# Reading a nanobody interface on a bacterial acetyltransferase

The binder covers a patch of a bacterial acetyltransferase made up of the N-terminal tip, several loops, short stretches of strand and one side of a helix. Nonpolar side chains lie among charged ones there. The binder is a 116-residue nanobody (VHH), numbered sequentially rather than by an antibody scheme.

Target sequence: MKNSLILIGGGGHCKSCIDVIEQEGRFAIAGILDKTELVGARILDYPIIGTDEEIPRLVPDHYFLITVGQIKSPSTRLAIYTKLKETGARIATIVSPRAYLSSHARLGEGSIIMHGATINAGATIGNNCIINSHALVEHDAIIHDHCHIATGAIINGGVAVYEQTFIGSRVMTREYITIGAESFVAGGMNIYRDLPKQSRVTPS

Starting binder: QVQLQESGGGLVQPGGSLRLSCAASGDISNLVSMGWYRQSPGKQRELVATILASGFTGHVYSVKGRFTISRENAKNAWYLQMNSLKPEDTGVYYCHAFFEGGRQSWGQGTQVTVSS

Predicted structure:
Amino acid sequence: MKNSLILIGGGGHCKSCIDVIEQEGRFAIAGILDKTELVGARILDYPIIGTDEEIPRLVPDHYFLITVGQIKSPSTRLAIYTKLKETGARIATIVSPRAYLSSHARLGEGSIIMHGATINAGATIGNNCIINSHALVEHDAIIHDHCHIATGAIINGGVAVYEQTFIGSRVMTREYITIGAESFVAGGMNIYRDLPKQSRVTPS
Amino acid sequence: QVQLQESGGGLVQPGGSLRLSCAASGDISNLVSMGWYRQSPGKQRELVATILASGFTGHVYSVKGRFTISRENAKNAWYLQMNSLKPEDTGVYYCHAFFEGGRQSWGQGTQVTVSS
Repeated sequence: MKNSLILIGGGGHCKSCIDVIEQEGRFAIAGILDKTELVGARILDYPIIGTDEEIPRLVPDHYFLITVGQIKSPSTRLAIYTKLKETGARIATIVSPRAYLSSHARLGEGSIIMHGATINAGATIGNNCIINSHALVEHDAIIHDHCHIATGAIINGGVAVYEQTFIGSRVMTREYITIGAESFVAGGMNIYRDLPKQSRVTPS
Repeated sequence: QVQLQESGGGLVQPGGSLRLSCAASGDISNLVSMGWYRQSPGKQRELVATILASGFTGHVYSVKGRFTISRENAKNAWYLQMNSLKPEDTGVYYCHAFFEGGRQSWGQGTQVTVSS
């Protein structure tokens, strides 16, 4: 019997996570937690079985993965992660078999590496991160906790992305820059210089 | 292949009780959860209650406090105790098994009719 896994959040990101989990094959998905009104709905045939109020009763027998996405705000993922830690929950770390994760990289608890992502030598991925499909995190880059590096984004060598930051799809960074905490970078942008904390980079 | 057989349906007056049973035959070693679904006339099949291999149970809001899902490991059997039945609980009740890798099995269904 594979280790049992509860997913928290039954939206579109959850569908993508389910596919990665099924392909990796280390866990059996037992159910999904979401809002009361969604209990009974199914995501790729997996049922929403309760709300996050059930976490303490599920902790003894299950691993957890946060499958809520992160685009406008990191706050929901952060709150759930904090609740999981407070209850002593075991939080899964998931890596697609179609991703490349260097043996010289580090990967934190609760992070998910989606299909086709590349994490190069010397890179560090923090806790509770989403490294989305085909994203590239180059040598010696550091992605701090609670970040989402979206589809096809390129985080070049030596870049530091500080906590709770969203890097949009197909963003490209120059090497050796810093993107400050709690920043939002819209998809398709090129980032050539350091960004301070709480930057918001959008197309003009 | 796993086969599921429901029993225990029937006609009951409002406020009454029924106990549904689901017996599984075949290899259930990779079972993740069992569920009870119901289908009212003209509606889609909907989840009523689920029980995980761990013993955790979940119930949809409309039946919480009135229905209780349970299992008997020695018999590979699962039950739905339905109390305080209402006419809106009328429908065909299906046992459902969910396995590792996303495989599923459904029973044939048992009719529950709540009317005076």

Every structure and binding effect here is computed, however plausible it looks, and none is measured. Each mutant is built from and compared with the parent sequence, the best design up to that point. Substitutions always refer to the binder.

## The three CDR loops

Q: Binder Leu52, in CDR2, rests against target Ala30, Ile49 and His62. What does L52S do?

A: It is predicted to destabilize the complex severely, and no reliable binding arrangement emerges. Serine is small and polar, so it probably leaves this largely nonpolar patch unfilled.

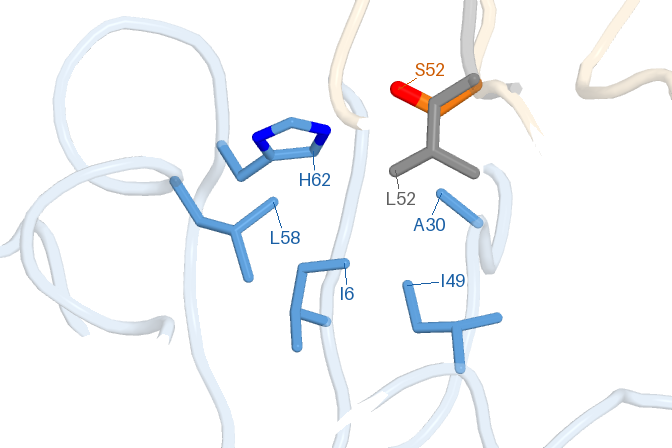
L52S laid onto the parent pose near target Ala30, Ile49 and His62, with the old side chain gray, the new one orange and target residues blue. Here and below, any dashes link polar atoms that lie close in one sampled model; the discussion ignores those that don't recur across predictions.

Q: Binder Gly102, in CDR3, only grazes target Tyr46. How does G102F fare?

A: This mutant comes out far ahead in the prediction and becomes the parent sequence. The new ring lies against target Glu22, and binder Val32 picks up target Ala28, although binder Gln104 loses its hydrogen bond to target Arg42. Phenylalanine plausibly covers surface that glycine cannot reach.

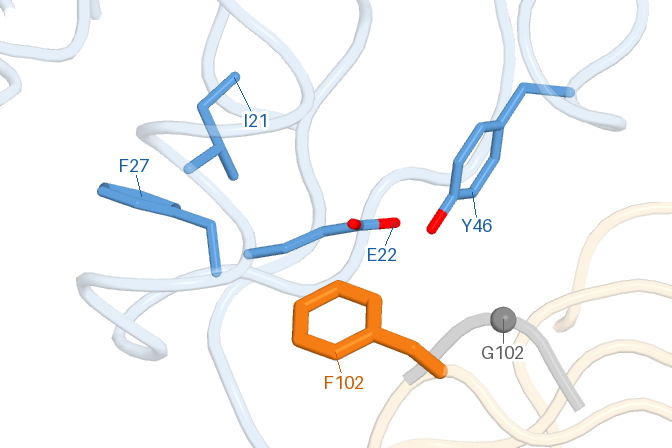
G102F beside target Ile21, Glu22, Phe27 and Tyr46.

Q: Binder Leu52 now contacts target Ala30 and Ile49. What follows from L52M?

A: The mutant is expected to be a much weaker binder, with no dependable placement on the target. Methionine is nonpolar too, which suggests that leucine's branched shape matters as well as its greasiness.

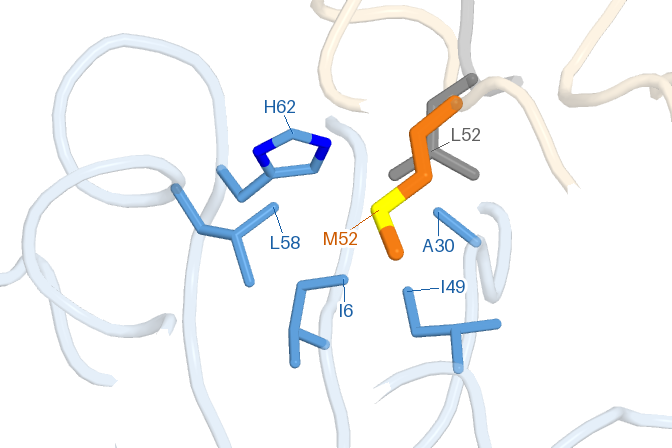
L52M laid onto the parent pose near target Ala30, Ile49 and His62.

Q: In CDR1, binder Val32 sits against target Ala28 and Ala30. What is the effect of V32Y?

A: It is predicted to diminish binding sharply, and the nanobody's position becomes uncertain. Valine lies close to a loop of small target residues, where a tyrosine ring may not fit.

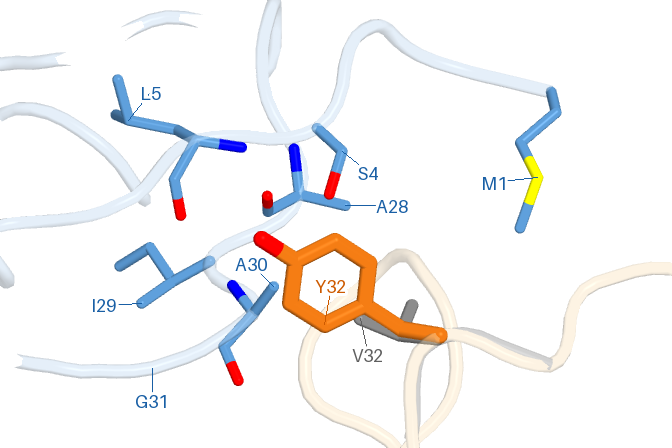
V32Y laid onto the parent pose near target Met1, Ala28, Ile29 and Ala30.

## CDR3 and CDR1

Q: Binder Phe102 leans on target Glu22. How does F102M compare?

A: It comes out behind in the prediction. Methionine keeps the Glu22 contact and reaches target Tyr46, while binder Val32 loses target Ala28. A flexible chain may steady this loop less well than a ring does.

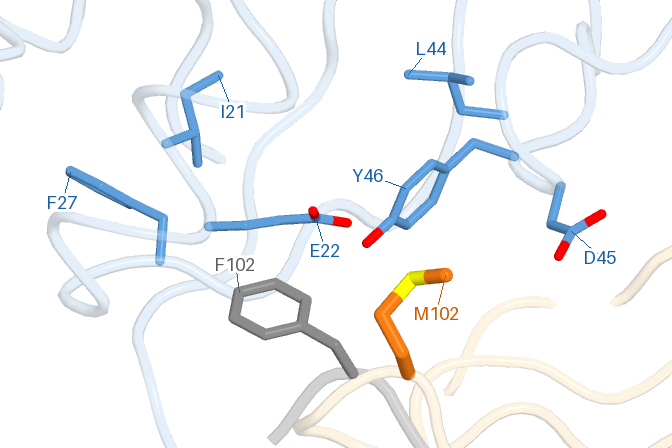
F102M with target Ile21, Glu22, Phe27 and Tyr46.

Q: Binder Gln104, in CDR3, forms a hydrogen bond with target Asp45. What happens with Q104V?

A: The mutant is predicted to bind far worse, and its docking is unresolved. Valine's side chain cannot donate a hydrogen bond, so the aspartate probably loses a polar partner.

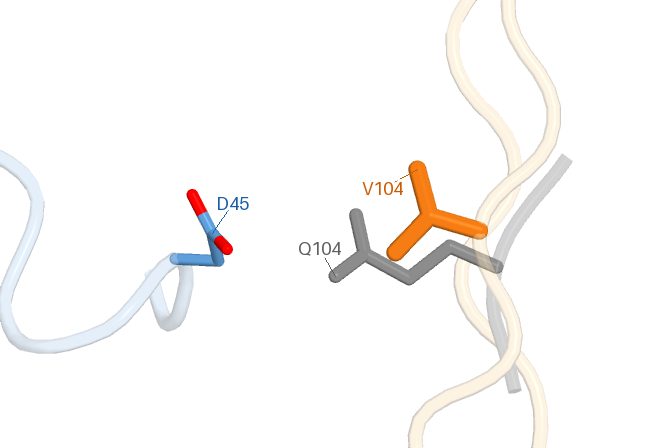
Q104V next to target Asp45.

Q: Binder Val32 touches target Ala28 and Ala30. Where does V32L lead?

A: This substitution is predicted to destabilize the complex greatly, leaving no trustworthy pose. Leucine adds just one carbon and moves the branch outward. Taken with the tyrosine result, this points to a tight space.

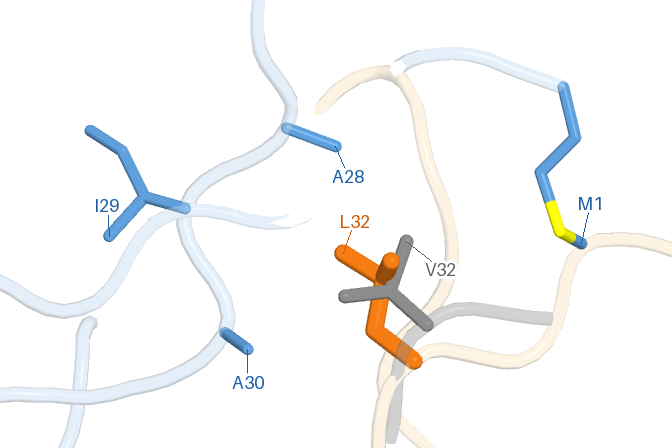
V32L near target Met1, Ala28, Ile29 and Ala30.

Q: Binder Phe98, in CDR3, lies over target Asp45 and Tyr46. What does F98L change?

A: A weaker binder is expected. Leucine keeps Tyr46 but lets go of Asp45. Binder Phe102 gains target Tyr46, and binder Val32 loses target Ala28. The broad aromatic face probably spans this stretch better.

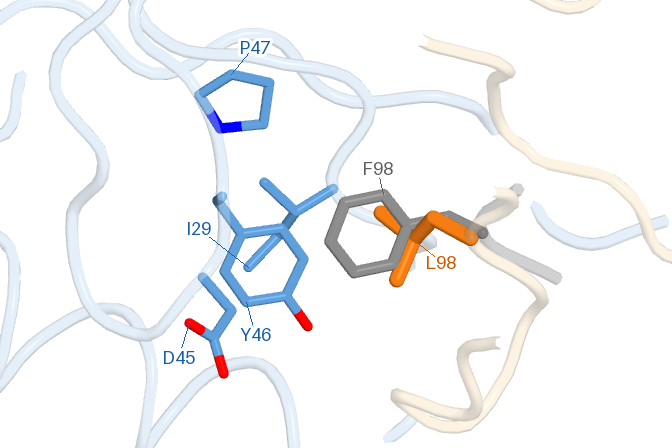
F98L with target Asp45, Tyr46 and Pro47.

## Around the target's Ala30 loop and N-terminus

Q: Binder Ser33, in CDR1, makes only glancing contact with target Ala30. How does S33N turn out?

A: It falls far behind in the prediction. Asparagine nevertheless forms a hydrogen bond to the Ala30 backbone, binder Gln104 regains its bond to target Arg42, and binder Phe102 reaches target Tyr46. Only binder Val32's contact with target Ala28 is lost. These changes do not readily explain so large a drop, and they show that extra hydrogen bonds need not improve a design.

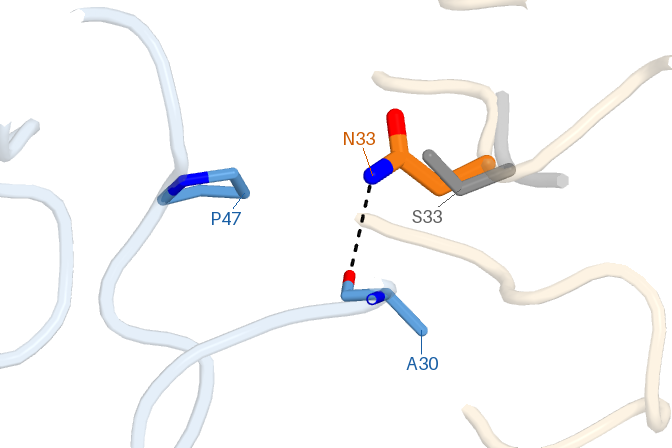
S33N beside target Ala30 and Pro47.

Q: Binder Leu31, in CDR1, hardly reaches target Met1. What comes of L31F?

A: It is predicted to boost binding, and this mutant becomes the parent sequence. Phenylalanine is just as marginally in touch with Met1, so the contacts leave the gain unexplained.

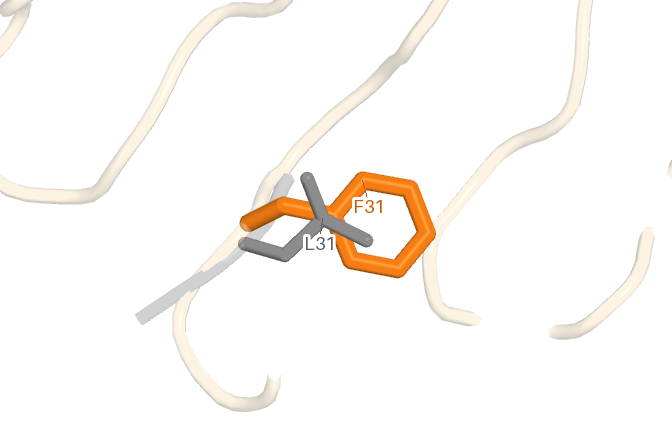
L31F, with no target residue close enough to be drawn.

Q: Binder Leu52 nestles against target Ala30 and Ile49. What is the result of L52V?

A: The mutant is predicted to bind much worse. Valine keeps Ala30 but loses Ile49, and the nanobody shifts on the target. Together with the serine and methionine results, this suggests that the site needs both leucine's reach and its shape.

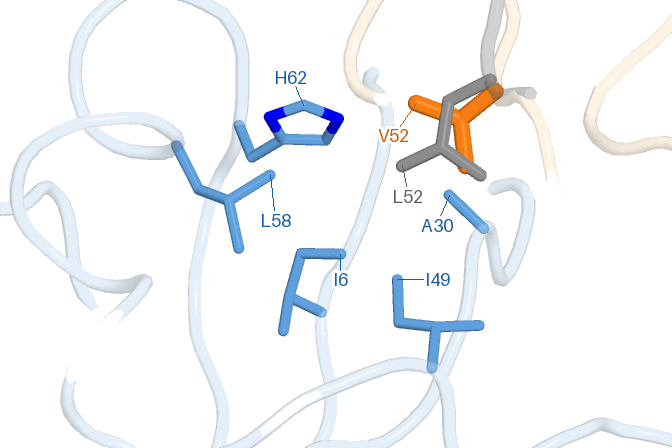
L52V among target Ala30, Ile49, Leu58 and His62.

Q: Binder Asn30, in CDR1, just brushes target Met1. What does N30V do?

A: Predicted binding is essentially unchanged, so the parent sequence stays. Valine settles against Met1 and binder Trp106 meets target Arg42, but binder Val32 loses target Ala30. The gains and the loss may cancel.

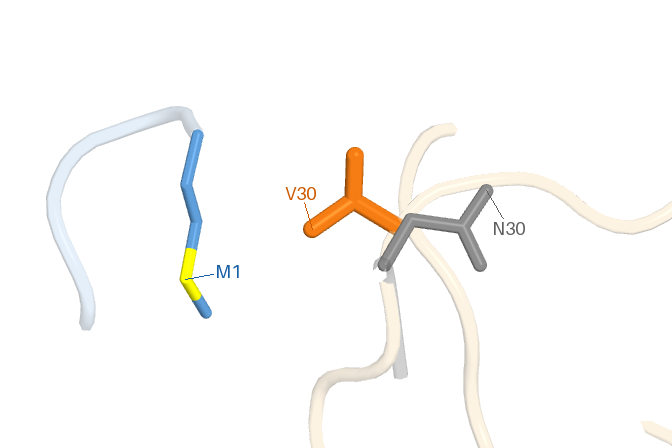
N30V next to target Met1.

## The helix-facing side of CDR2 and the neighboring loops

Q: Binder Phe56, in CDR2, contacts target Ile49 and the helix residues Glu54, Arg57 and Leu58. How does F56R fare?

A: It is predicted to diminish binding drastically, and no convincing pose is found. Although arginine could in principle pair with Glu54, it brings positive charge near Arg57 and gives up the ring that probably fits against the helix.

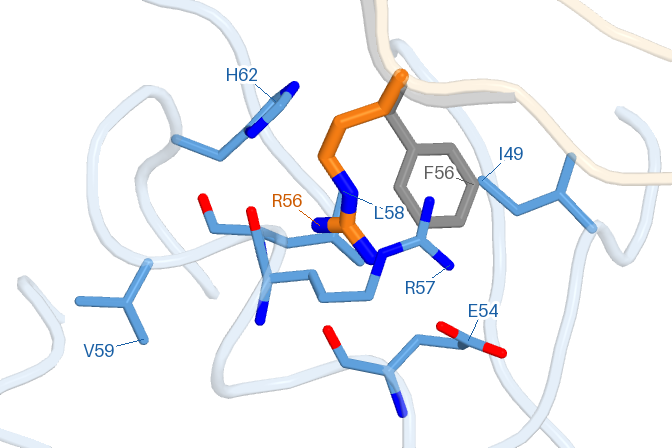
F56R laid onto the parent pose near target Ile49, Glu54, Arg57 and Leu58.

Q: Binder Asn30 skims target Met1, and binder Val32 touches target Ala28 and Ala30. Binder Ser54, in CDR2, meets target Asp61, while binder Phe102 now lies against target Glu22, Gly25 and Ile29. What is the effect of N30A+V32S+S54K+F102Y?

A: This mutant is expected to be a far weaker binder, and it cannot be placed with confidence. Losing valine's nonpolar fit at binder position 32 is one possible cause, but no single substitution can be blamed.

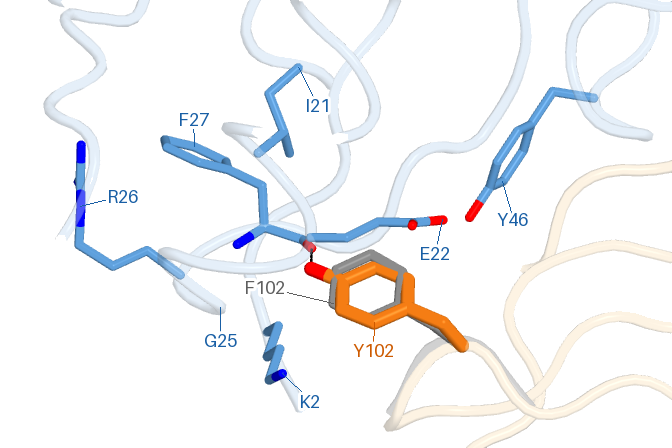
F102Y near target Glu22, Gly25, Phe27 and Tyr46.

Q: Binder Asn30 and Gly58 (CDR2) scarcely touch target Met1 and Ile49, respectively. Binder Phe102 contacts target Glu22, Gly25 and Ile29, and binder Gln104 rests on and hydrogen-bonds to target Asp45. What follows from N30V+G58A+F102L+Q104S?

A: The combination is predicted to stabilize the complex and becomes the parent sequence. In the binder, Val30 lies against target Met1, Ala58 stays at the fringe of target Ile49, Leu102 makes no consistent target contact, and Ser104 keeps the hydrogen bond to target Asp45. Binder His96, Phe98 and Trp106 gain target Asp45, Pro47 and Arg42, respectively, while binder Phe56 loses target Ile49.

Smaller side chains in CDR3 may let their neighbors settle closer, offsetting the lost ring contacts. The credit belongs to the whole set, since only N30V is tested alone, and it is neutral there.

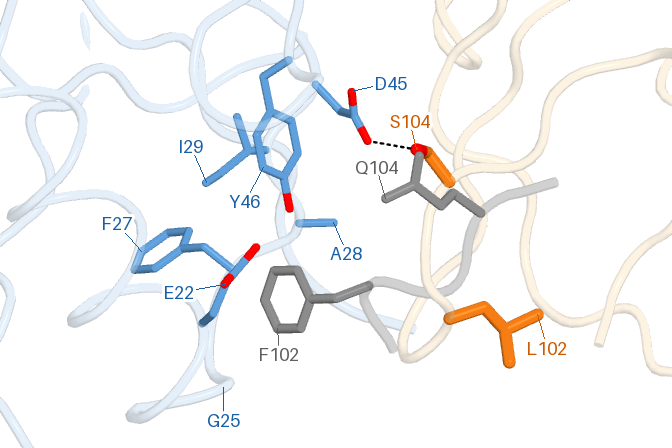
F102L+Q104S near target Glu22, Ile29, Asp45 and Tyr46.

Q: Binder Phe56 now rests on target Glu54, Arg57 and Leu58. How does F56L compare?

A: It lands far behind in the prediction, without a well-defined docking position. Leucine preserves nonpolar character, so this result and the arginine one suggest that the helix favors a broad, flat ring.

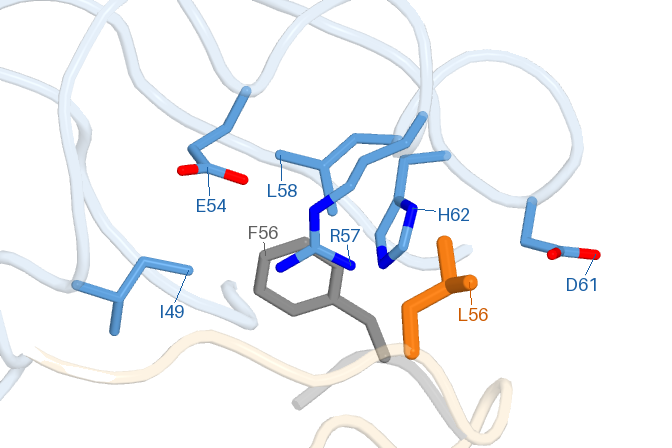
F56L beside target Glu54, Arg57 and Leu58.

Q: Binder Ser33 grazes target Ala30, and binder Leu52 contacts target Ala30 and Ile49. Binder Phe56 lies on target Glu54, Arg57 and Leu58, and binder Ser104 hydrogen-bonds to target Asp45. What happens with S33K+L52V+F56M+S104K?

A: The set is predicted to destabilize the complex heavily, and no credible arrangement remains. L52V alone causes a large predicted loss in an earlier parent sequence and may be enough here. The other three effects cannot be separated.

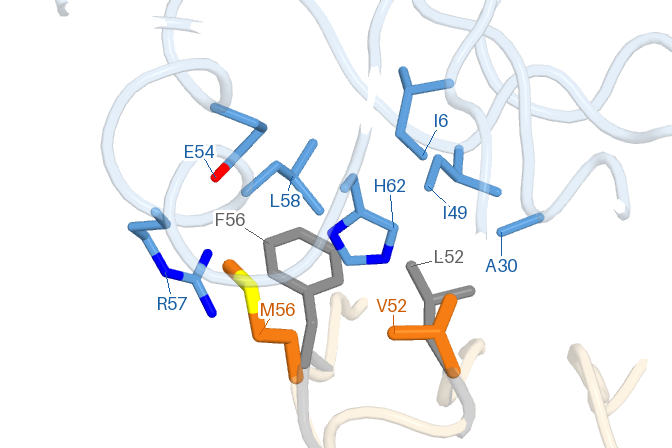
L52V+F56M laid onto the parent pose near target Ala30, Ile49, Glu54, Arg57 and Leu58.

Q: Binder Thr50, in CDR2, sits against target Ile49. What does T50F do?

A: The mutant is predicted to bind far worse. The ring keeps Ile49 and adds target Pro47, but the backbone of binder Thr57 loses a hydrogen bond to target Arg57. The extra bulk may nudge CDR2 away from the helix.

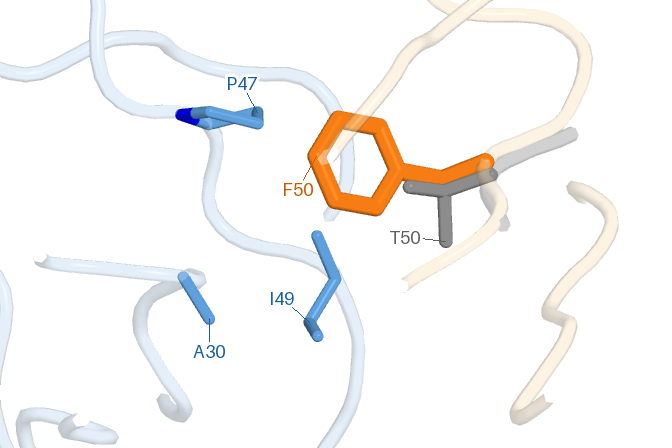
T50F with target Ala30, Pro47 and Ile49.

## What this target wants from a binder

The best design overall carries N30V+L31F+G58A+G102L+Q104S relative to the start. It is predicted to bind far better than the starting nanobody, with a confidently modelled interface.

Final binder: QVQLQESGGGLVQPGGSLRLSCAASGDISVFVSMGWYRQSPGKQRELVATILASGFTAHVYSVKGRFTISRENAKNAWYLQMNSLKPEDTGVYYCHAFFEGLRSSWGQGTQVTVSS

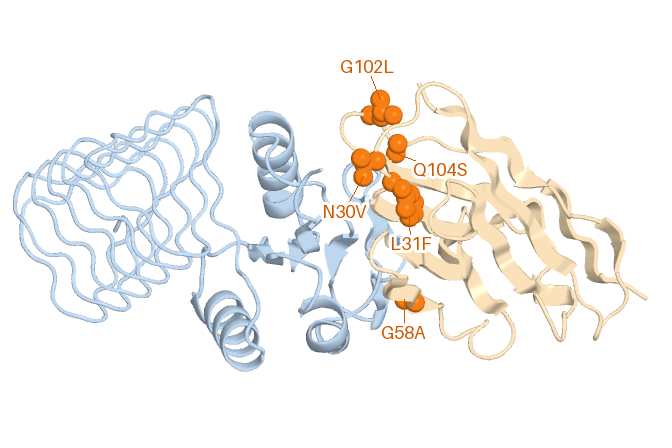
The whole final complex, with the target pale blue, the binder pale orange and the side chains that differ from the start as orange spheres.

The predictions favor a closely fitted nonpolar core. In the binder, that means leucine at 52 against target Ala30 and Ile49, compact valine at 32 against target Ala28 and Ala30, and phenylalanine at 56 on the target helix. Small side chains are preferred at binder positions 33 and 50.

In CDR3, the predictions favor phenylalanine at 98 across target Asp45, Tyr46 and Pro47, and a neutral hydrogen-bond donor at 104, glutamine or serine, for target Asp45. Binder position 102 depends on context: phenylalanine beats glycine and methionine, yet the best combination has a leucine with no lasting contact. At the rim, phenylalanine is favored at binder position 31 for unclear reasons, and position 30 accepts asparagine or valine.

Binder Tyr37 and Trp106 on target Arg42, binder Leu47 on target Gly40, and binder Glu100 at the target's N-terminus also contribute contacts, but they are never varied, so their preferences are unknown.

The predictions argue against enlarging binder positions 32, 33 or 50, replacing Leu52 or Phe56 even with other nonpolar residues, and removing the polar partner of target Asp45. An added contact is no guarantee of a gain, especially if it disturbs the fit nearby.